Side-chain changes in a minibinder against a plant TPP-binding domain protein

The target was a thiamine pyrophosphate (TPP) enzyme N-terminal TPP-binding domain-containing protein from Pentapetalae, possibly just one domain of it.

Target sequence: MKGGWQWPSGSPPNSAPMADTDPETPNSQDSNNPLVDGNILVAKALARAGVSHMFGVVGIPVTSLANRAVALGIRFIAFHNEQSAGYAASAYGYLTGRPGILLTVSGPGCVHGLAGVSNAAVNTWPMVMISGSCDQKDVGRGDFQELDQVAAVKPFSKFSAKATDIKEIPNCVFTVLDRATSGRPGGCYLDIPSDVLHQTVTESEAEKLLIDAENRRKQEVIETAWIL

The starting design was a helical minibinder of 83 residues: GLAERVRRLEHFTQQLEDELRGDLEPNLAEGMAAVIEEVGKEVVQASKADDVSPALKRRIAAIAARIMRLLPEVRAKIARKRQ

Structure prediction before any mutation:
């Protein structure tokens, strides 16, 4: 039974396998203000933006992000390969007008997801691919898995961005989502290095970052409406 | 609105039916089928609202029936092509 999809009456509430349960962030010094990591912050930003669906590959290393998104009510639709997931994400954008979200791993997974990003760009369908990349400290080492993913994706995308610090995550997420739908819709890319996904902030700072980014986003929408 | 989403779903479903009859590309068809099913569920659920016209409810029931017949055939053909 291949294809990655089950009819809803026979499916669990989410289609994503819970391959493992990521531990919550490492114990903080203050149990009343625990640490949250970049995976949680991405998931929270997506949920605040109204994202309801994500597409990706079963059992890939982004399971932490997928699990956190599912815990916040986002459905993860699983596929056997990134090309299928990418086409699904781009088509979701067409059918709903909301950006389809594709999660990929670094390297080969990102390259395979380009089919969906390119399809979205050509057809002007709103879509965002989110991918992890190698640690920033390892850039330039010539590692087997190293790929300048932003440079590789940029020619196929309407807009690409890279978060270089956990504090940038909410703004980056909202920006790529808005760029996917504003003006001429298209495929956008967000790159988040593995070490940034593992950085931490306190829960209270995470909430402030999310609120500040949401306020900035609302101001940009108002300005765009005046211009149009 | 719901009527526009139904119209797009009808169009996209027709494209997948055409792929089934032609030289089906497995990754494209798999992606189309998954999203058609997911959006199909959304429009069926949305059709339960009191302010949805009887005509639109009938269109949604019709497209849901088309999707239910189509998806198993598409998935079977995908499986054969991947062998």
């Amino acid at each position: 039974m291949k294809g990655g999809w089950q009819w809803p009456s026979g499916s669990p509430p989410n289609s994503a396998p819970m391959a493992d349960t990521d531990p919550e962030t490492p114990n903080s010094q203050d149990s009343n203000n625990p640490l949250v990591d970049g995976n949680i912050l991405v998931a929270k930003a997506l949920a605040r933006a109204g994202v309801s669906h994500m597409f990706g590959v079963v059992g890939i290393p982004v399971t932490s992000l997928a699990n956190r998104a599912v815990a916040l009510g986002i459905r993860f639709i699983a596929f056997h390969n990134e090309q299928s997931a990418g086409y699904a994400a781009s088509a979701y954008g067409y059918l709903t007008g909301r950006p389809g979200i594709l999660l990929t791993v670094s390297g080969p997974g990102c390259v395979h997801g380009l089919a969906g990003v390119s399809n979205a760009a050509v057809n002007t369908w709103p879509m965002v691919m989110i991918s992890g990349s190698c640690d920033q400290k390892d850039v330039g080492r010539g590692d087997f898995q190293e790929l300048d993913q932003v440079a590789a994706v940029k020619p196929f995308s309407k807009f690409s961005a890279k978060a270089t610090d956990i504090k940038e995550i909410p703004n980056c997420v909202f920006t790529v989502l808005d760029r996917a739908t504003s003006g001429r819709p298209g495929g956008c890319y967000l790159d988040i290095p593995s070490d940034v996904l593992h950085q931490t902030v306190t829960e209270s700072e995470a909430e402030k970052l999310l609120i500040d980014a949401e306020n900035r986003r609302k101001q940009e929408v108002i300005e765009t409406a005046w211009i149009l | 609105g719901l009527a526009e989403r139904v119209r797009r779903l009808e169009h996209f479903t027709q494209q997948l039916e055409d792929e089934l009859r032609g030289d089906l590309e497995p990754n494209l068809a798999e992606g189309m089928a998954a999203v058609i099913e997911e959006v199909g569920k959304e429009v069926v659920q949305a059709s339960k609202a009191d302010d949805v016209s009887p005509a639109l409810k009938r269109r949604i029931a019709a497209i849901a029936a088309r999707i239910m017949r189509l998806l198993p055939e598409v998935r079977a053909k995908i499986a054969r092509k991947r062998q």

The site centred on a helical stretch of the target, running from polar Q83 and S84 into a largely hydrophobic face formed by Y87, A88, A91, Y92, Y94 and L95. Neighbouring strands contributed H53, R75, I77 and F79, and loops supplied R98 and W125. All structures and outcomes here were computed rather than measured.

1. The binder was altered by M68->Q, and its predicted grip on the target tightened. Neither methionine nor glutamine made a steady target contact from this position on binder helix 3, so the contacts did not explain the gain. The candidate became the baseline, the best design so far, on which further changes were made.

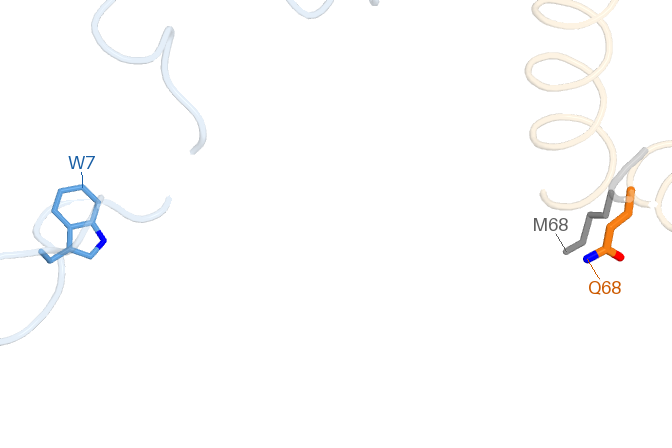
M68->Q and target W7, with the old side chain in gray, the new one in orange and the target in blue. Throughout, dashed lines are the polar contacts of just the one model drawn; the text counts only contacts that most of the models share.

2. E38->Q likely made the candidate a far looser binder than the baseline. On binder helix 2, the glutamate had hydrogen-bonded to target H53, rested against I77 and formed a salt bridge with R75. Glutamine kept H53 and I77 but lost R75, and binder F12 also parted from target W125. These losses may have mattered in this particular background, without implying a general need for the charge. E38 was retained.

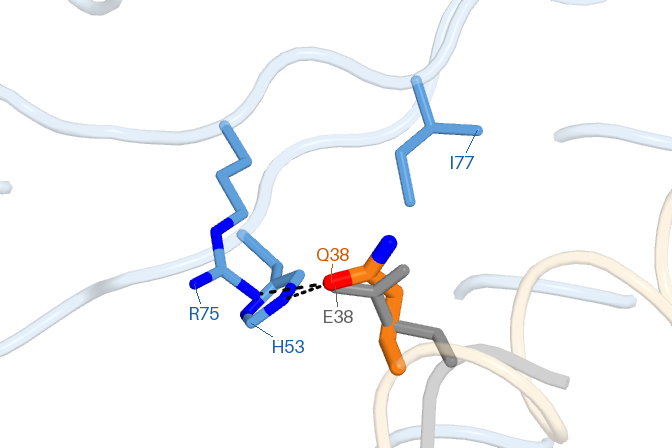
E38->Q with target H53, R75 and I77.

3. With V35->A, the binder was predicted to bind more strongly. The valine on helix 2 had touched target F55, A88, A91, Y92 and L95, whereas alanine reached only A88, A91 and Y92. Elsewhere, however, binder L9 met target L95, and binder E42 gained packing and a hydrogen bond with target Y92. The smaller side chain probably let the helices settle better against the target. A35 joined the baseline.

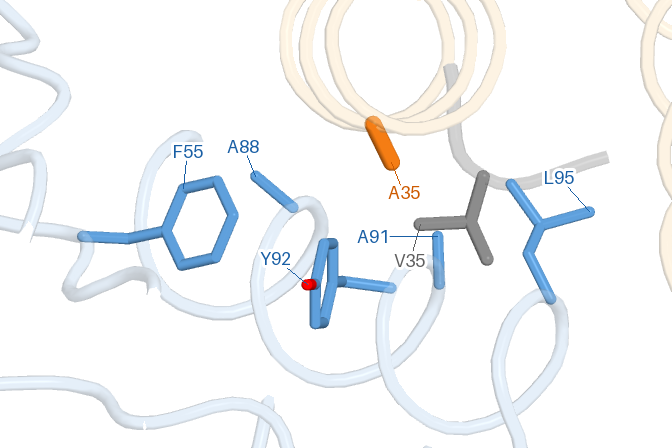
V35->A with target F55, A88, A91, Y92 and L95.

4. Once E30->R and A35->K were made together, the modelled interaction was severely undermined. Both lay on helix 2, where E30 had contacted target F79 and hydrogen-bonded to S84, and A35 had nestled against A88, A91 and Y92. The candidate could not be placed reliably, so its contacts were unknown. A long, charged lysine in that tight hydrophobic spot was a plausible cause, but its effect could not be separated from the arginine's. Both were dropped.

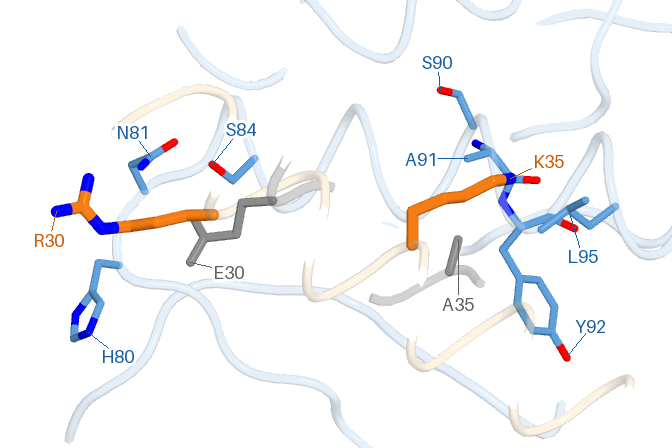
E30->R and A35->K laid onto the earlier design's pose, with target residues including N81, S84, A91, Y92 and L95.

5. Grafting R8->M and A65->L onto the baseline greatly loosened its predicted grip. R8, on helix 1, had hydrogen-bonded to the backbone of target Y94 and lain against Y94 and L95, while A65, on helix 3, had no steady partner. No trustworthy bound arrangement emerged. Methionine's side chain cannot donate that hydrogen bond, which suggested an explanation, though the pair alone could not settle the blame. Neither change was kept.

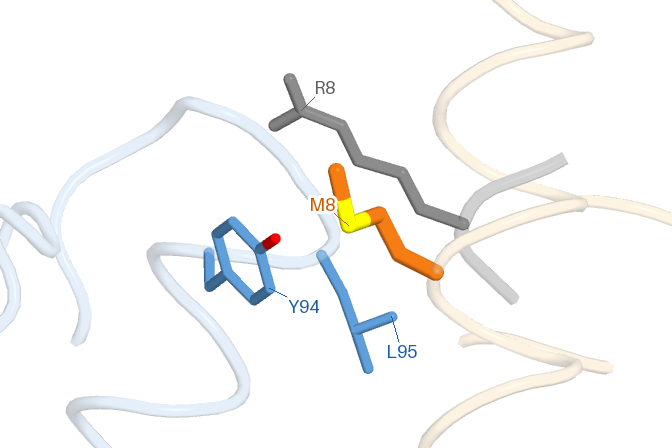
R8->M with target Y94 and L95.

6. With A61->S swapped in, the binder was expected to bind much like the baseline. This helix 3 position made no lasting target contact before or after, so the added hydroxyl apparently had nothing to offer the interface. A61 stayed.

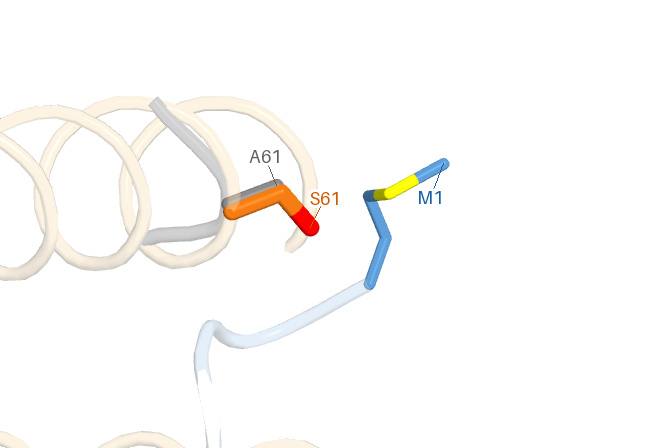
A61->S with target M1.

7. The binder was altered on helix 1 by R5->M and F12->L, and its computed grip tightened. R5 had leaned on target T96 while holding its positive charge near target R98. Methionine only grazed L95 and T96, but removed that like-charge pairing. Leucine kept the phenylalanine's contacts with target A91, Y94 and L95 and gave up W125. Binder H11 gained a hydrogen bond to target Y94, while binder E42 lost its hold on Y92. Less repulsion, a better fit at position 12, or both could have been responsible. Both changes entered the baseline.

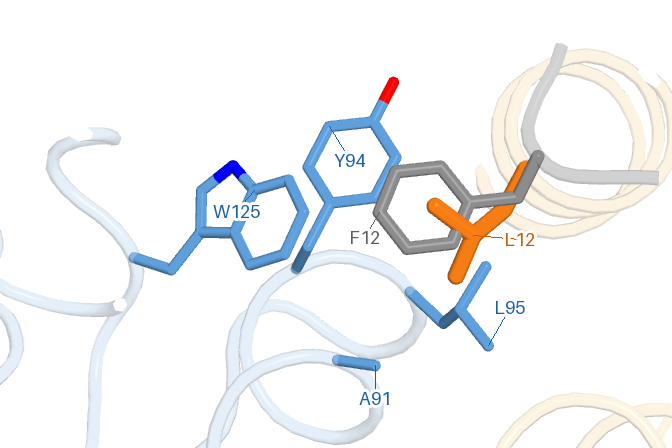
F12->L with target A91, Y94, L95 and W125.

8. E38->I likely made the binder neither tighter nor looser. Isoleucine surrendered the hydrogen bond to target H53 and the salt bridge with R75, and sat against H53, F55, I77 and Y92. The salt bridge from binder E42 to target R98 also disappeared. Broader hydrophobic packing seemed to compensate for the polar losses. The baseline kept E38.

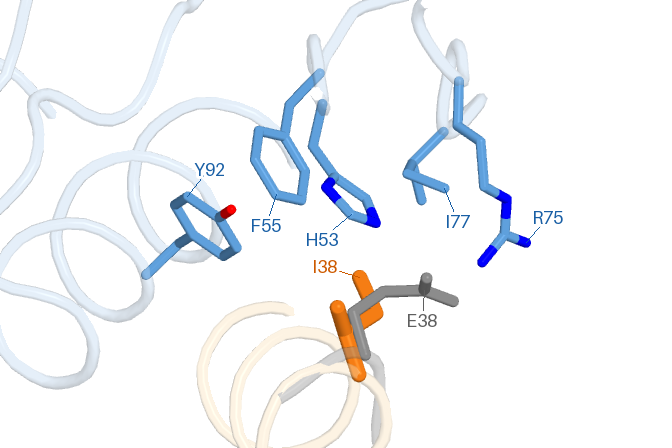
E38->I with target H53, F55, R75, I77 and Y92.

9. Given A65->L alone, the binder was predicted to bind about as strongly as before. Leucine found no stable target contact from helix 3, although binder M5 now rested on target T96. This pointed to R8->M as the damaging change in candidate 5, with the caveat that the baseline had since changed. L65 was not adopted.

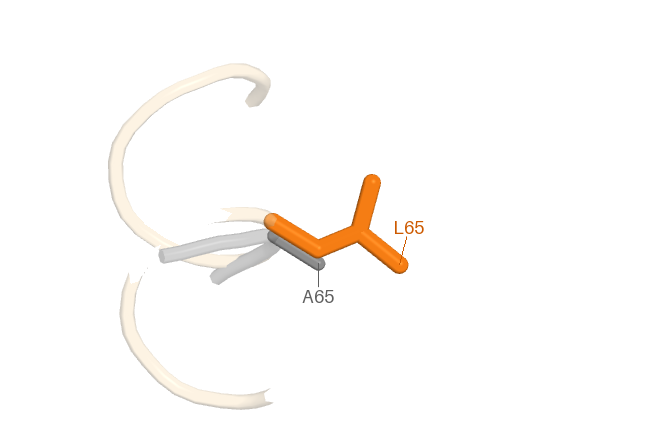
A65->L, with no target residue near enough to be drawn.

10. Once A64->L was made, the modelled interaction remained at about the baseline's strength. Unlike alanine, this helix 3 leucine reached target W7, with packing and a backbone hydrogen bond. Binder Q68 also met target W5 and Q6, and binder L71 met W5. Engaging the target's N-terminal segment evidently added little, and A64 stayed.

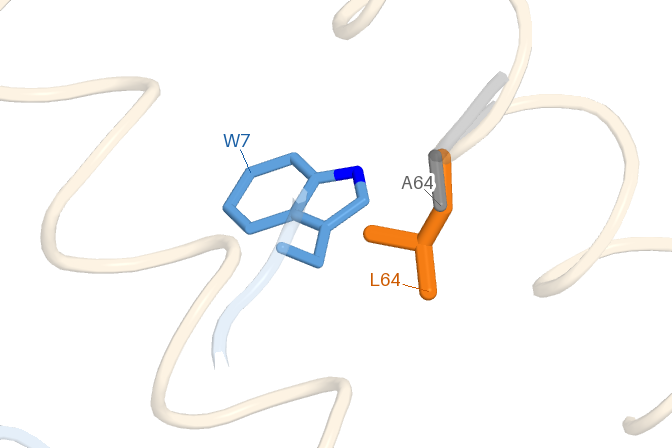
A64->L with target W7.

11. Grafting E73->R onto the baseline left its predicted grip essentially unchanged. Neither side chain engaged the target from helix 3, which probably explained why a charge reversal was tolerated. Binder M5 again picked up target T96. The change was set aside.

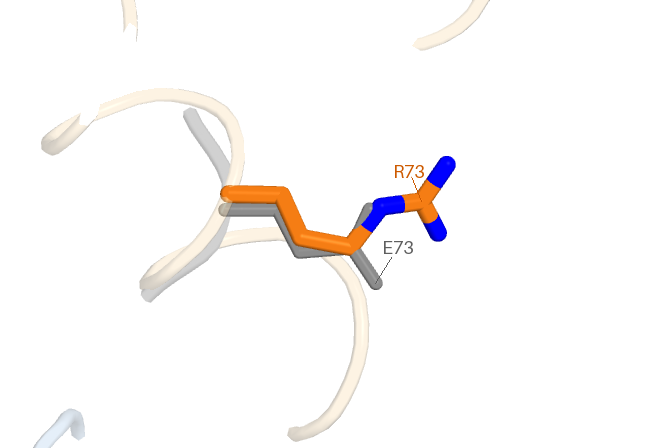
E73->R, with no target residue close enough to show.

12. With E30->H swapped in, the candidate ended up with much the same predicted binding as the baseline. Histidine preserved this helix 2 position's packing against target F79 and S84 but lost the hydrogen bond to S84. That bond therefore looked dispensable while the packing remained. E30 was kept.

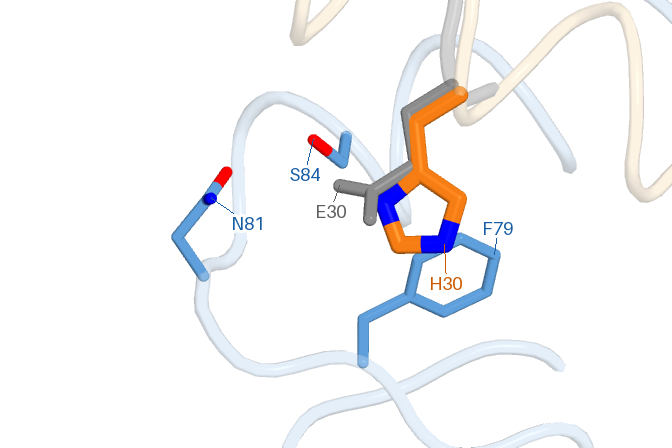
E30->H with target F79, N81 and S84.

13. The binder was altered by G40->K, and its computed grip stayed as it was. Although on helix 2, position 40 had no steady target partner as either glycine or lysine. The long side chain presumably had room outside the interface. It was not carried forward.

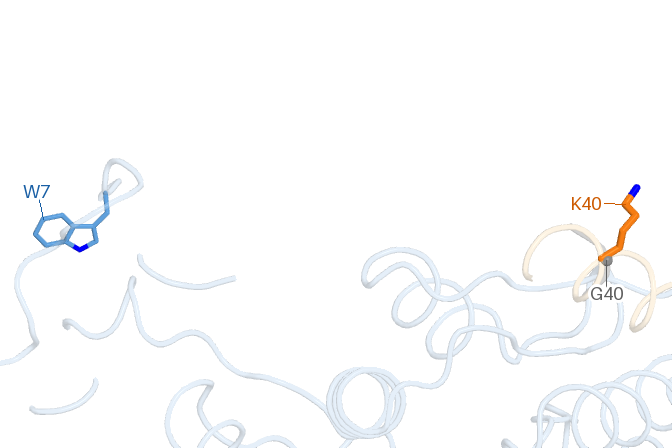
G40->K with target W7.

14. A64->G likely left the binder neither tighter nor looser than the baseline. Neither residue held a target contact, and glycine's usual cost to helix stability did not show in the outcome. With leucine also tolerated, size seemed unimportant at this helix 3 position. Alanine remained.

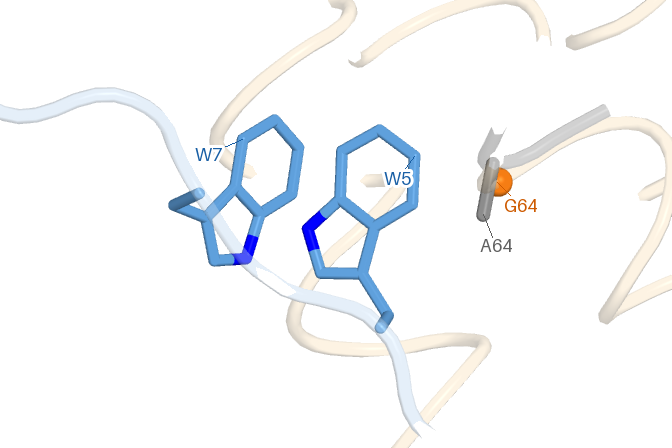
A64->G with target W5 and W7.

15. When E38->Q was made on the current baseline, the binder was expected to bind about as strongly. Glutamine again kept the hydrogen bond to target H53 and the packing with H53 and I77 while losing the R75 salt bridge, and binder M5 gained target T96. The same local loss had accompanied a large penalty in candidate 2. Perhaps the intervening changes at positions 5, 12 and 35 had made the interface less dependent on that bridge. E38 stayed.

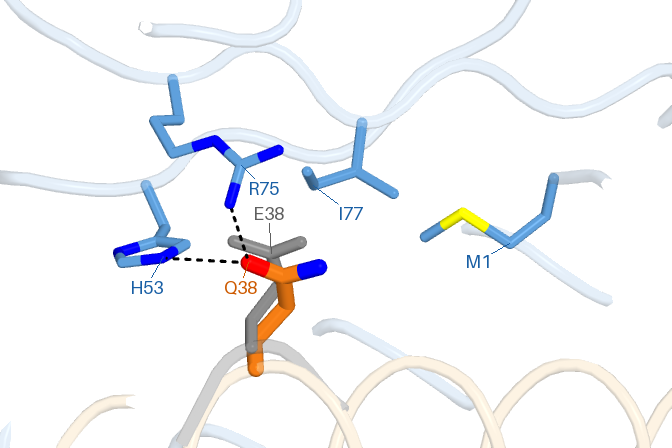
E38->Q with target M1, H53, R75 and I77.

16. Once N27->S was made, the predicted strength of the interaction was preserved. The shorter serine on helix 2 lost the asparagine's hydrogen bonds to target Q83 and S84 but still touched Q83 and Y87, and binder Q68 gained target W5. Those bonds may have been worth little because water can satisfy the same groups. N27 was retained.

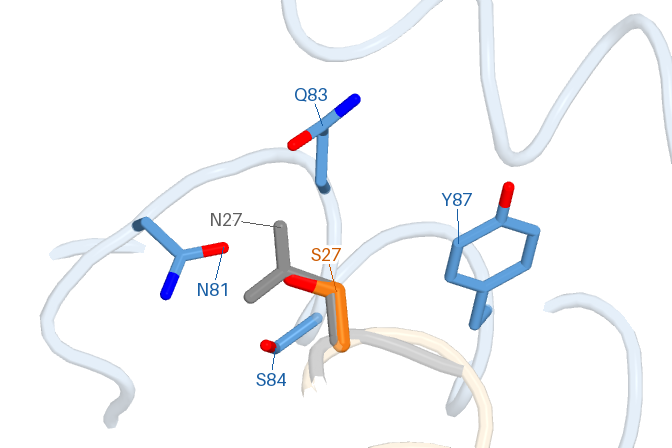
N27->S with target N81, Q83, S84 and Y87.

17. Grafting E37->Y onto the baseline left its modelled grip about the same. The helix 2 glutamate had no steady partner, whereas tyrosine lay against target W5 and P8. Binder A33, A34 and L71 gained target W7, W5 and P8, respectively, while binder R82 lost a hydrogen bond to target S84. Extra contact with the N-terminal segment again brought no net benefit, and the change was dropped.

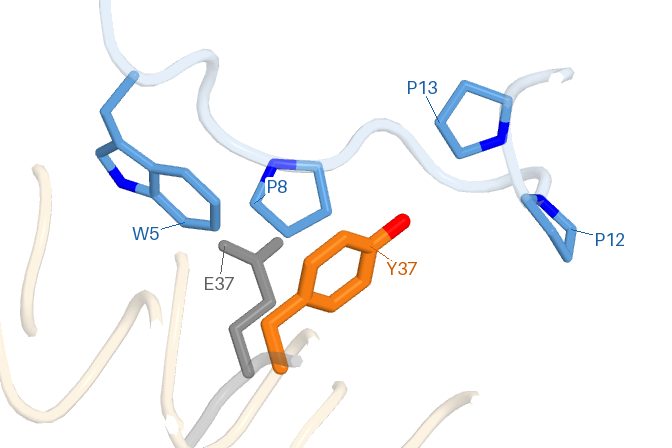
E37->Y with target W5, P8, P12 and P13.

The best design overall was candidate 7, carrying R5->M, F12->L, V35->A and M68->Q. It was predicted to bind far better than the start, with a confidently modelled interface.

Final sequence: GLAEMVRRLEHLTQQLEDELRGDLEPNLAEGMAAAIEEVGKEVVQASKADDVSPALKRRIAAIAARIQRLLPEVRAKIARKRQ

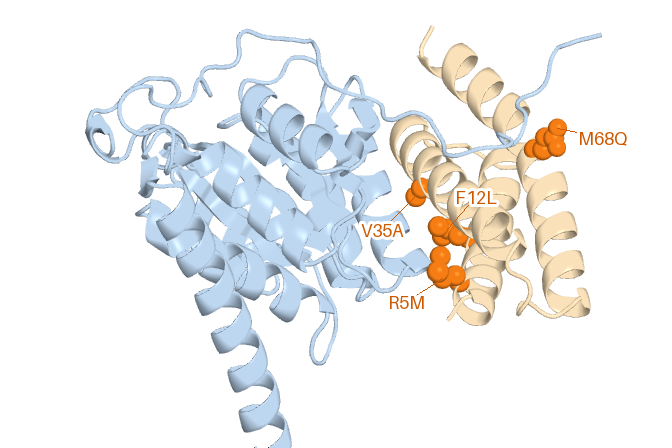
The final complex, with the target in pale blue, the binder in pale orange and the side chains that differ from the start as orange spheres.

The predictions favored a binder whose first two helices covered the target's hydrophobic face with modestly sized side chains. Binder L9, L12, L28 and V39 supplied that cover, with a small alanine at 35 against target A88, A91 and Y92, and A34 against F79. Arginine at binder position 8 appeared worth keeping for its bond to the backbone of target Y94, a residue that binder H11 also engaged. Neutral M5 and L12 were favored as a pair, and Q68 for reasons the contacts did not reveal.

Around this core, binder positions 27 and 30 could each lose hydrogen bonds while retaining their packing. Position 38 accepted glutamine or isoleucine in the best design, though glutamate was the safer choice across backgrounds. The predictions argued against bulk at 35 and, less certainly, against charge there, losing R8, or placing a positive side chain beside target R98. They gave no reward for reaching toward the target's N-terminal segment.